The binder covered a patch of leucines, phenylalanines and polar residues spread over the helices, loops and strands of a protein-tyrosine phosphatase family protein from Comamonadaceae.

Target sequence: MLKSVEFMSLKAVKSVVPTNGVAVISIHDSSTARDLPTFSGFFDVLRVNMLDVCEEHVGLMPGAWSDEPTLEQHFQYCALSDNFVPSLSHAHAIRSFVDRLHAHTDRLDLLVHCSAGVSRSAGVACWAGQYLGVKLLDRANVGLGEANPRIIRLLNSLPRQ

Starting binder, a helical miniprotein of 90 residues: KKYTKEEAEELMDEIARLMIEINLDVSEFREILKRYREKGLSEDELMKKIKELVKEQAGDSIDAKEFIRLFRELIDSGSLERFLNIVLKV

A model of the two together, with the target as the first chain:
């Protein structure tokens, strides 16, 4: 059972001492992939290759991009980067991970990190806290104003169980 | 048997979803594909490199096995060149 969700930067998560009471969602892109720790010693880790982009960042209306981009659309939306844009496939992977942890008999805390700890991890953690009805922790006092809105929309679009 | 454009696109879309599910490193994947296209790898060496990459990143998960199966289907269906054109942006 998850009892809290926290979001943070890559720098902050590197300082966390691994423990069996903590699971991690590690959000990266090609610019941070080499800098990721192994996360050995945590209860479980979900690794997510998901670029910090949304329709709004490029002057488009919410929903202008496909929720499940084709391979070609991913690379078009990413401006030729080695990354995936946020998609329903990412949302399903995140939701499945969270659901498995919450169904677990042990009491667990969830950490979500990205690079800066302000957009992707904030979006996922904001959703997870609301979805589970558990405490959201923001130790750097970043707030949710810069949370990636496409990630939140995709996660909110999933059928509730 | 050879796939139509529409059949190849459906296969490639399923592969894209699995690439996300297994958290495949796109940069490493592209490098392997580039070596193949530049004749630095045989088809058998391509499959070996792809299996090694997937095993390292996703182990023997159900999605990893499905990705490998679909990648083989991509080759066997004659769809690999269309896939390379998209992934390598040519």
């Amino acid at each position: 059972m998850l009892k809290s969700v926290e979001f943070m930067s890559l720098k902050a998560v590197k300082s966390v001492v691994p423990t069996n009471g903590v699971a991690v969602i590690s959000i990266h892109d090609s610019s941070t992939a080499r800098d990721l720790p192994t996360f050995s010693g945590f209860f479980d880790v979900l690794r997510v290759n998901m670029l910090d982009v949304c329709e709004e960042h490029v002057g488009l209306m919410p929903g202008a991009w496909s929720d499940e981009p084709t391979l070609e659309q991913h690379f078009q939306y990413c401006a030729l980067s080695d990354n995936f844009v946020p998609s329903l496939s990412h949302a399903h992977a995140i939701r499945s991970f969270v659901d498995r942890l919450h169904a677990h008999t042990d009491r667990l805390d969830l950490l979500v990190h990205c690079s800066a700890g302000v957009s992707r991890s904030a979006g996922v953690a904001c959703w997870a806290g609301q979805y589970l009805g558990v405490k959201l922790l923001d130790r750097a006092n970043v707030g949710l104003g810069e949370a990636n809105p496409r990630i939140i929309r995709l996660l909110n679009s999933l059928p509730r169980q | 048997k050879k796939y139509t454009k529409e059949e190849a696109e459906e296969l490639m879309d399923e592969i894209a979803r699995l690439m996300i599910e297994i958290n495949l490193d796109v940069s490493e994947f592209r490098e392997i594909l580039k070596r193949y296209r530049e004749k630095g790898l045989s088809e058998d060496e391509l499959m070996k490199k792809i299996k090694e990459l997937v095993k390292e990143q996703a182990g023997d998960s159900i999605d990893a096995k499905e990705f490998i199966r679909l990648f083989r289907e991509l080759i066997d269906s004659g769809s690999l060149e269309r896939f390379l054109n998209i992934v390598l942006k040519v």

All structures and binding outcomes here came from computer prediction, not measurement. Each variant was made from the best binder so far, called the working design, and compared with it.

The first variant combined Ala16Val, Leu18Lys and Ile20Thr in the binder's first helix. Ala16 had touched target Leu71, Ile20 had rested on target Phe84, Ser89 and His90, and Leu18 had no steady partner. The predicted interaction lost much of its strength, and the variant was discarded. Val16 reached target Phe84, Thr20 lost it, and Lys18 stayed out of contact. Crowding at 16 or a polar group at 20 may have been responsible.

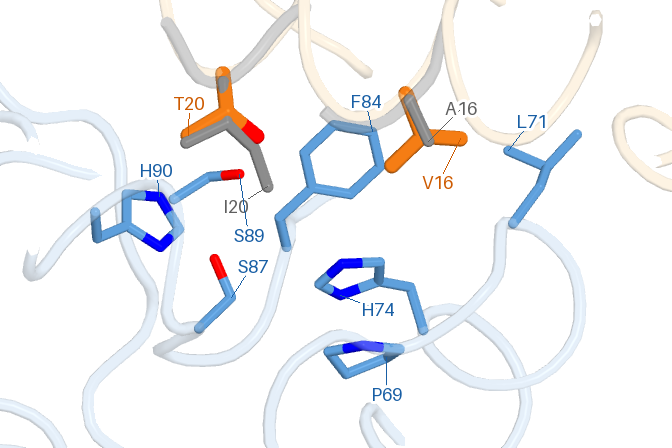
Ile20Thr and Ala16Val near target Leu71, Phe84, Ser89 and His90, with old side chains gray, new ones orange and target residues blue. The close-ups each come from a single predicted structure, whose polar contacts are dashed; only those that persist from model to model count as bonds in the text.

Arg17Met and Ile20Glu replaced the arginine lying against target Glu68 and the isoleucine on target Phe84. Predicted affinity fell sharply, and both were dropped. The binder could not be placed reliably, so the new contacts were unknown, though a carboxylate would plausibly be unwelcome against an aromatic ring.

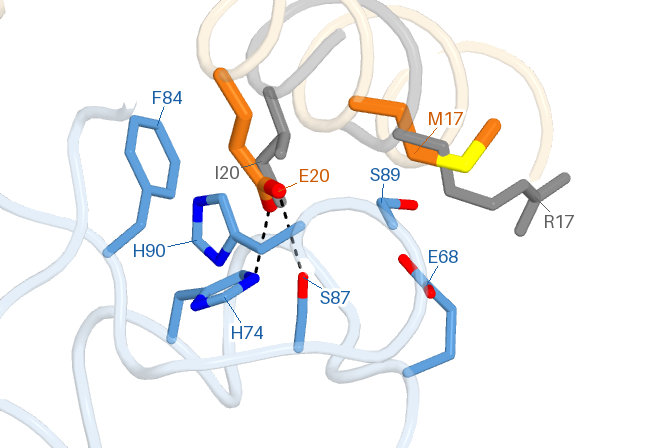
Ile20Glu and Arg17Met near target Glu68, Phe84, Ser89 and His90.

Glu21Leu and Ser27Ala came next. Glu21 had grazed target Ser89 and Ala93, while Ser27, in the second helix, had leaned on target Asp82. The pair made the modelled binder stickier and entered the working design. Leu21 and Ala27 touched the same partners only lightly. Removing a charge at the rim or favoring helix formation might have helped, but the contacts did not settle the matter.

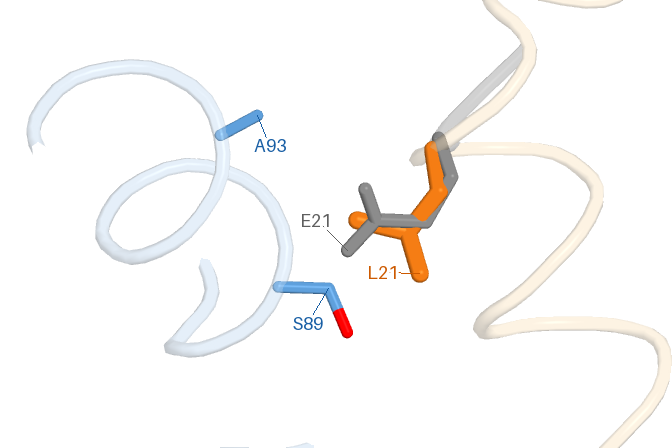
Glu21Leu beside target Ser89 and Ala93.

Lys49Ile altered a third-helix residue with no lasting hold on the target. Given this mutation, the binder was expected to bind about as well as before, and the lysine stayed. The isoleucine also made no steady contact.

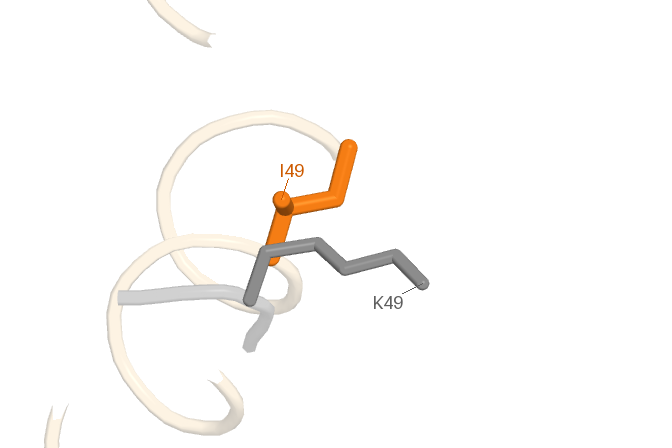
Lys49Ile, with no target residue close enough to draw.

Asp13Pro and Ala27Glu changed residues that had touched target Thr70 and, faintly, Asp82. The computed interaction weakened, and neither was kept. Pro13 left Thr70, binder Arg17 left target Glu68, and Glu27 brought a negative charge close to Asp82. Charge repulsion and a proline-distorted helix were both plausible causes.

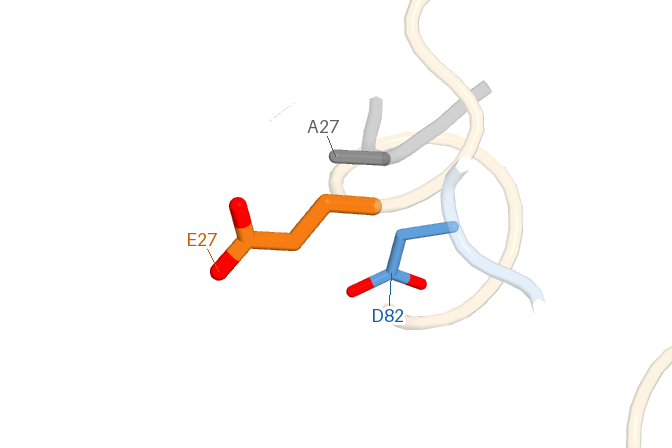
Ala27Glu beside target Asp82.

Ala16Tyr put a large ring in place of the methyl group on target Leu71. Predicted affinity dropped steeply, so alanine remained. Yet Tyr16 touched target Thr70, Leu71, His74 and Phe84, and hydrogen-bonded to His74. Binder Asp13 and Asn23 gained hydrogen bonds to the target backbone, while binder Met19 lost target Leu71. The ring probably disturbed a close fit, at a cost the added contacts could not repay.

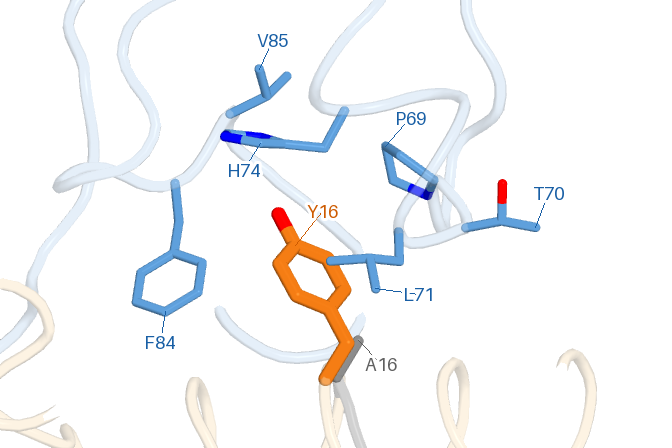
Ala16Tyr among target Thr70, Leu71, His74 and Phe84.

Ala16Thr, Ile20Tyr and Arg30His were introduced together. The first two sites had faced target Leu71 and Phe84, and Arg30 had formed a hydrogen bond to target Ser81 and a salt bridge with Asp82. The binder became far less sticky in the prediction, and the variant was set aside. No trustworthy arrangement of the complex emerged. Extra bulk at 16 and 20, or a shorter, mostly neutral residue at 30, could have been to blame.

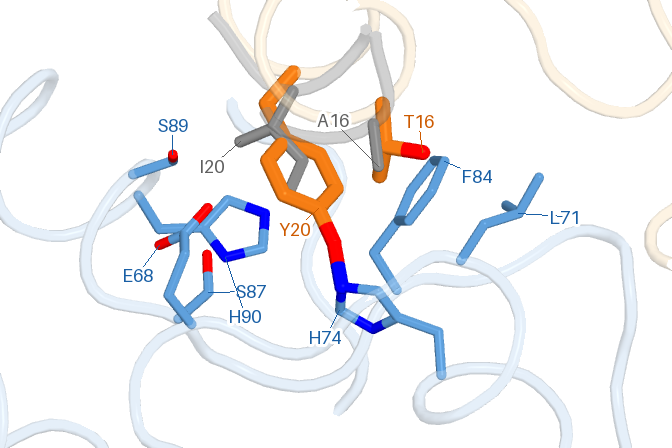
Ile20Tyr and Ala16Thr near target Leu71, His74, Phe84 and His90.

Asp13Asn, Ile20Leu and Ala27Val changed the residues meeting target Thr70, the Phe84–Ser89–His90 cluster and Asp82, respectively. With these, the binder was expected to bind much worse, and they were not retained. All kept their partners, but their neighbors shifted. Binder Arg17 moved from target Glu68 to Ser89, binder Met19 lost target Leu71, and binder Asn23 traded its hydrogen bond to the target Asn49 backbone for one to His28. Even conservative substitutions had apparently reseated the first helix.

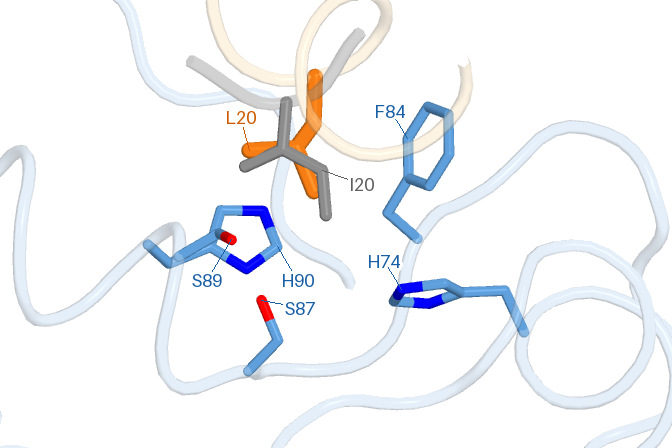
Ile20Leu against target Phe84, Ser89 and His90.

Ile86Asp replaced a fifth-helix side chain resting on target Leu71 and Glu72. The modelled interaction lost strength, and isoleucine was kept. Asp86 gave up that packing and sat near the negative charge of Glu72, probably exchanging a hydrophobic contact for repulsion.

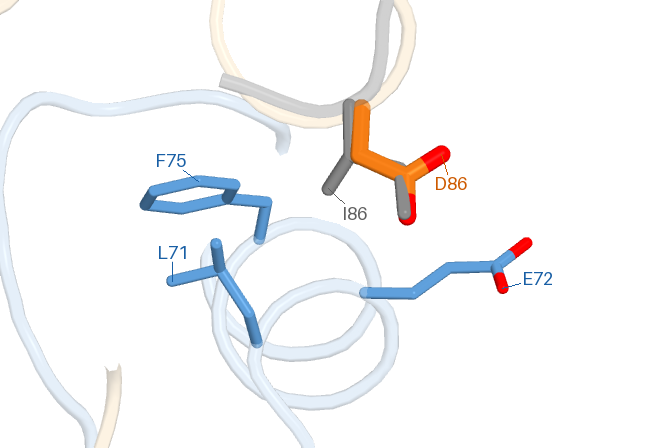
Ile86Asp near target Leu71, Glu72 and Phe75.

Val26Ala trimmed a residue that had touched target Asp82 and Phe84. Predicted affinity decreased, so valine stayed. Ala26 no longer reached Phe84, binder Arg30 lost its salt bridge, and binder Met19 lost target Leu71. New contacts from binder Asp13 and Ile86 did not compensate, suggesting that valine both covered the ring and steadied its neighbors.

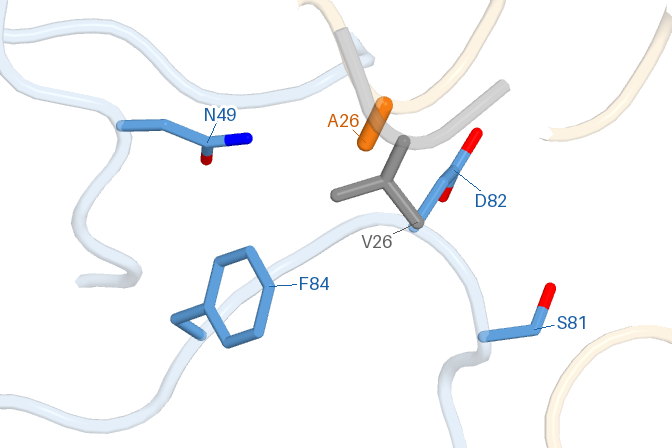
Val26Ala near target Asp82 and Phe84.

Phe83Ala removed a binder ring that had lain against target Leu71. This made the binder stickier in the model, and it joined the working design. Ala83 had no steady target contact, so the contacts alone did not explain the gain. The smaller residue perhaps let the surrounding helices settle more comfortably.

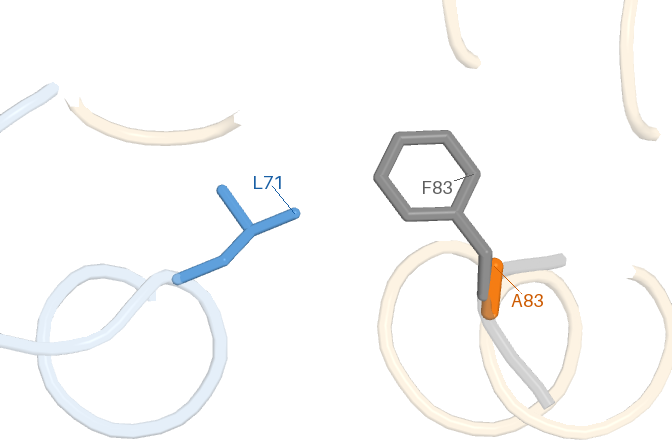
Phe83Ala near target Leu71.

The next variant carried Asp13Asn, Arg30Lys and Ile62Pro. Asp13 had touched target Thr70, and Ile62, in the fourth helix, had no regular partner. Arg30 by then lay on target Phe75, bridged to Asp82 and hydrogen-bonded to the backbone of Leu80 and Ser81. So altered, the binder was expected to bind worse, and the variant was rejected. Asn13 kept its contact, Pro62 made none, and binder Met19 lost target Leu71. Lys30 preserved the packing and salt bridge but not the hydrogen bonds, hinting that arginine's branched guanidinium group offered more than charge.

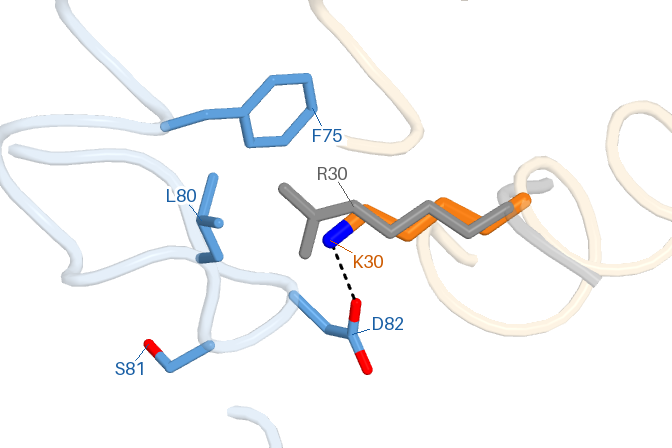
Arg30Lys near target Phe75, Leu80, Ser81 and Asp82.

Ile20Val was combined with Ile62Pro and Ser79Thr. Of the old residues, only Ile20 had steadily touched the target, at His74, Phe84, Ser89 and His90. The predicted interaction gained strength, and all three were carried forward. Val20 kept those partners except His74, while Pro62 and Thr79 stayed out of contact. Binder Asn23 gained target Val48, and binder Asp13 left target Thr70. A compact, branched hydrophobe may have fitted better at 20, although no variant isolated its effect.

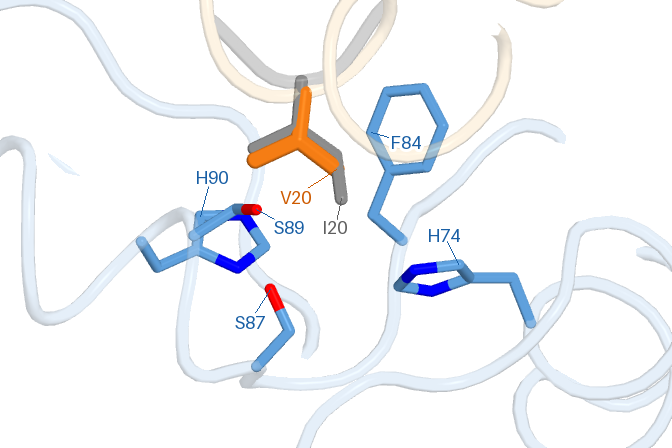
Ile20Val near target His74, Phe84, Ser89 and His90.

Arg17Lys, Leu24Phe and Ile86Met changed residues that had met target Glu68, the edge of Phe84, and Leu71 with Glu72, respectively. Computed affinity decreased greatly, and the working design stood. Lys17 and Met86 kept their partners, and the Phe24 backbone hydrogen-bonded to target Asn49. Binder Asn23 slid from target Val48 to Arg47, and binder Arg30 lost its bond to target Leu80. These shifts suggested a poorer fit without identifying the cause.

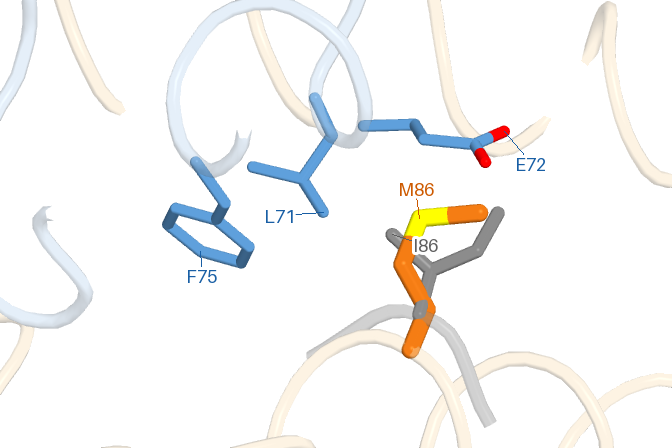
Ile86Met near target Leu71, Glu72 and Phe75.

Ile86Met was also paired with Val87Ser. Ile86 had covered target Leu71 and Glu72, and Val87 had rested on target Phe75. The pair left the modelled binder far less sticky and was not adopted. Met86 lost Leu71, Ser87 only brushed Leu71 and Phe75, and binder Arg30 lost its hydrogen bonds to the target backbone. Thinner hydrophobic cover was a likely reason.

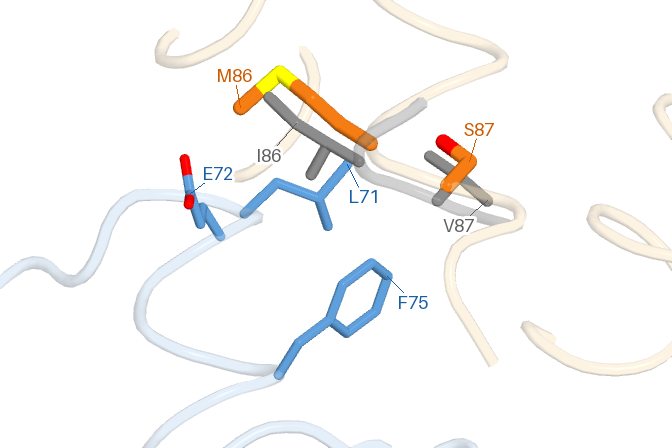
Ile86Met and Val87Ser near target Leu71, Glu72 and Phe75.

The best design thus carried Ile20Val, Glu21Leu, Ser27Ala, Ile62Pro, Ser79Thr and Phe83Ala. It was predicted to bind far better than the starting binder, with a confidently modelled interface.

Final binder: KKYTKEEAEELMDEIARLMVLINLDVAEFREILKRYREKGLSEDELMKKIKELVKEQAGDSPDAKEFIRLFRELIDSGTLERALNIVLKV

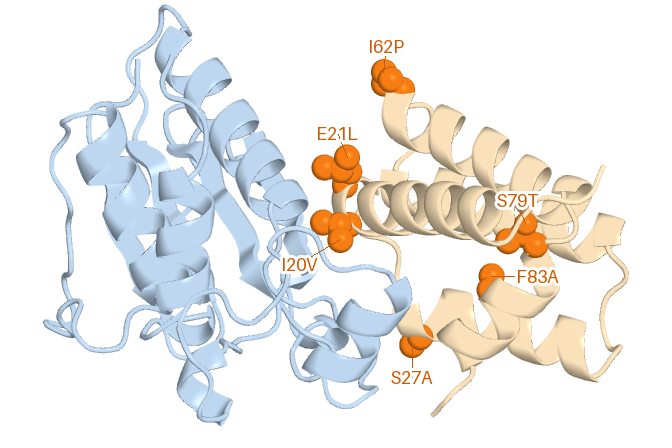
The final complex, with the target pale blue, the binder pale orange and the changed side chains as orange spheres.

Overall, the predictions favored close hydrophobic cover of target Leu71, Phe75 and Phe84. On the binder, this meant alanine at 16, methionine at 19, branched nonpolar residues at 20, 26, 86 and 87, and alanine in place of the ring at 83. Around that core, the best design set Arg17 against target Glu68, Leu21 against target Ser89, and Asn23 on the backbone of target Asn49. Binder Arg30 supplied both a salt bridge to target Asp82 and hydrogen bonds to the adjoining backbone.

The predictions disfavored bulk at binder position 16, trimming at 26, and acid at 86 beside target Glu72. Less certainly, since other mutations accompanied them, they also argued against acid at 27, polar residues at 20 or 87, leucine at 20, methionine at 86 and replacement of Arg30. A snug fit appeared to matter more than added contacts.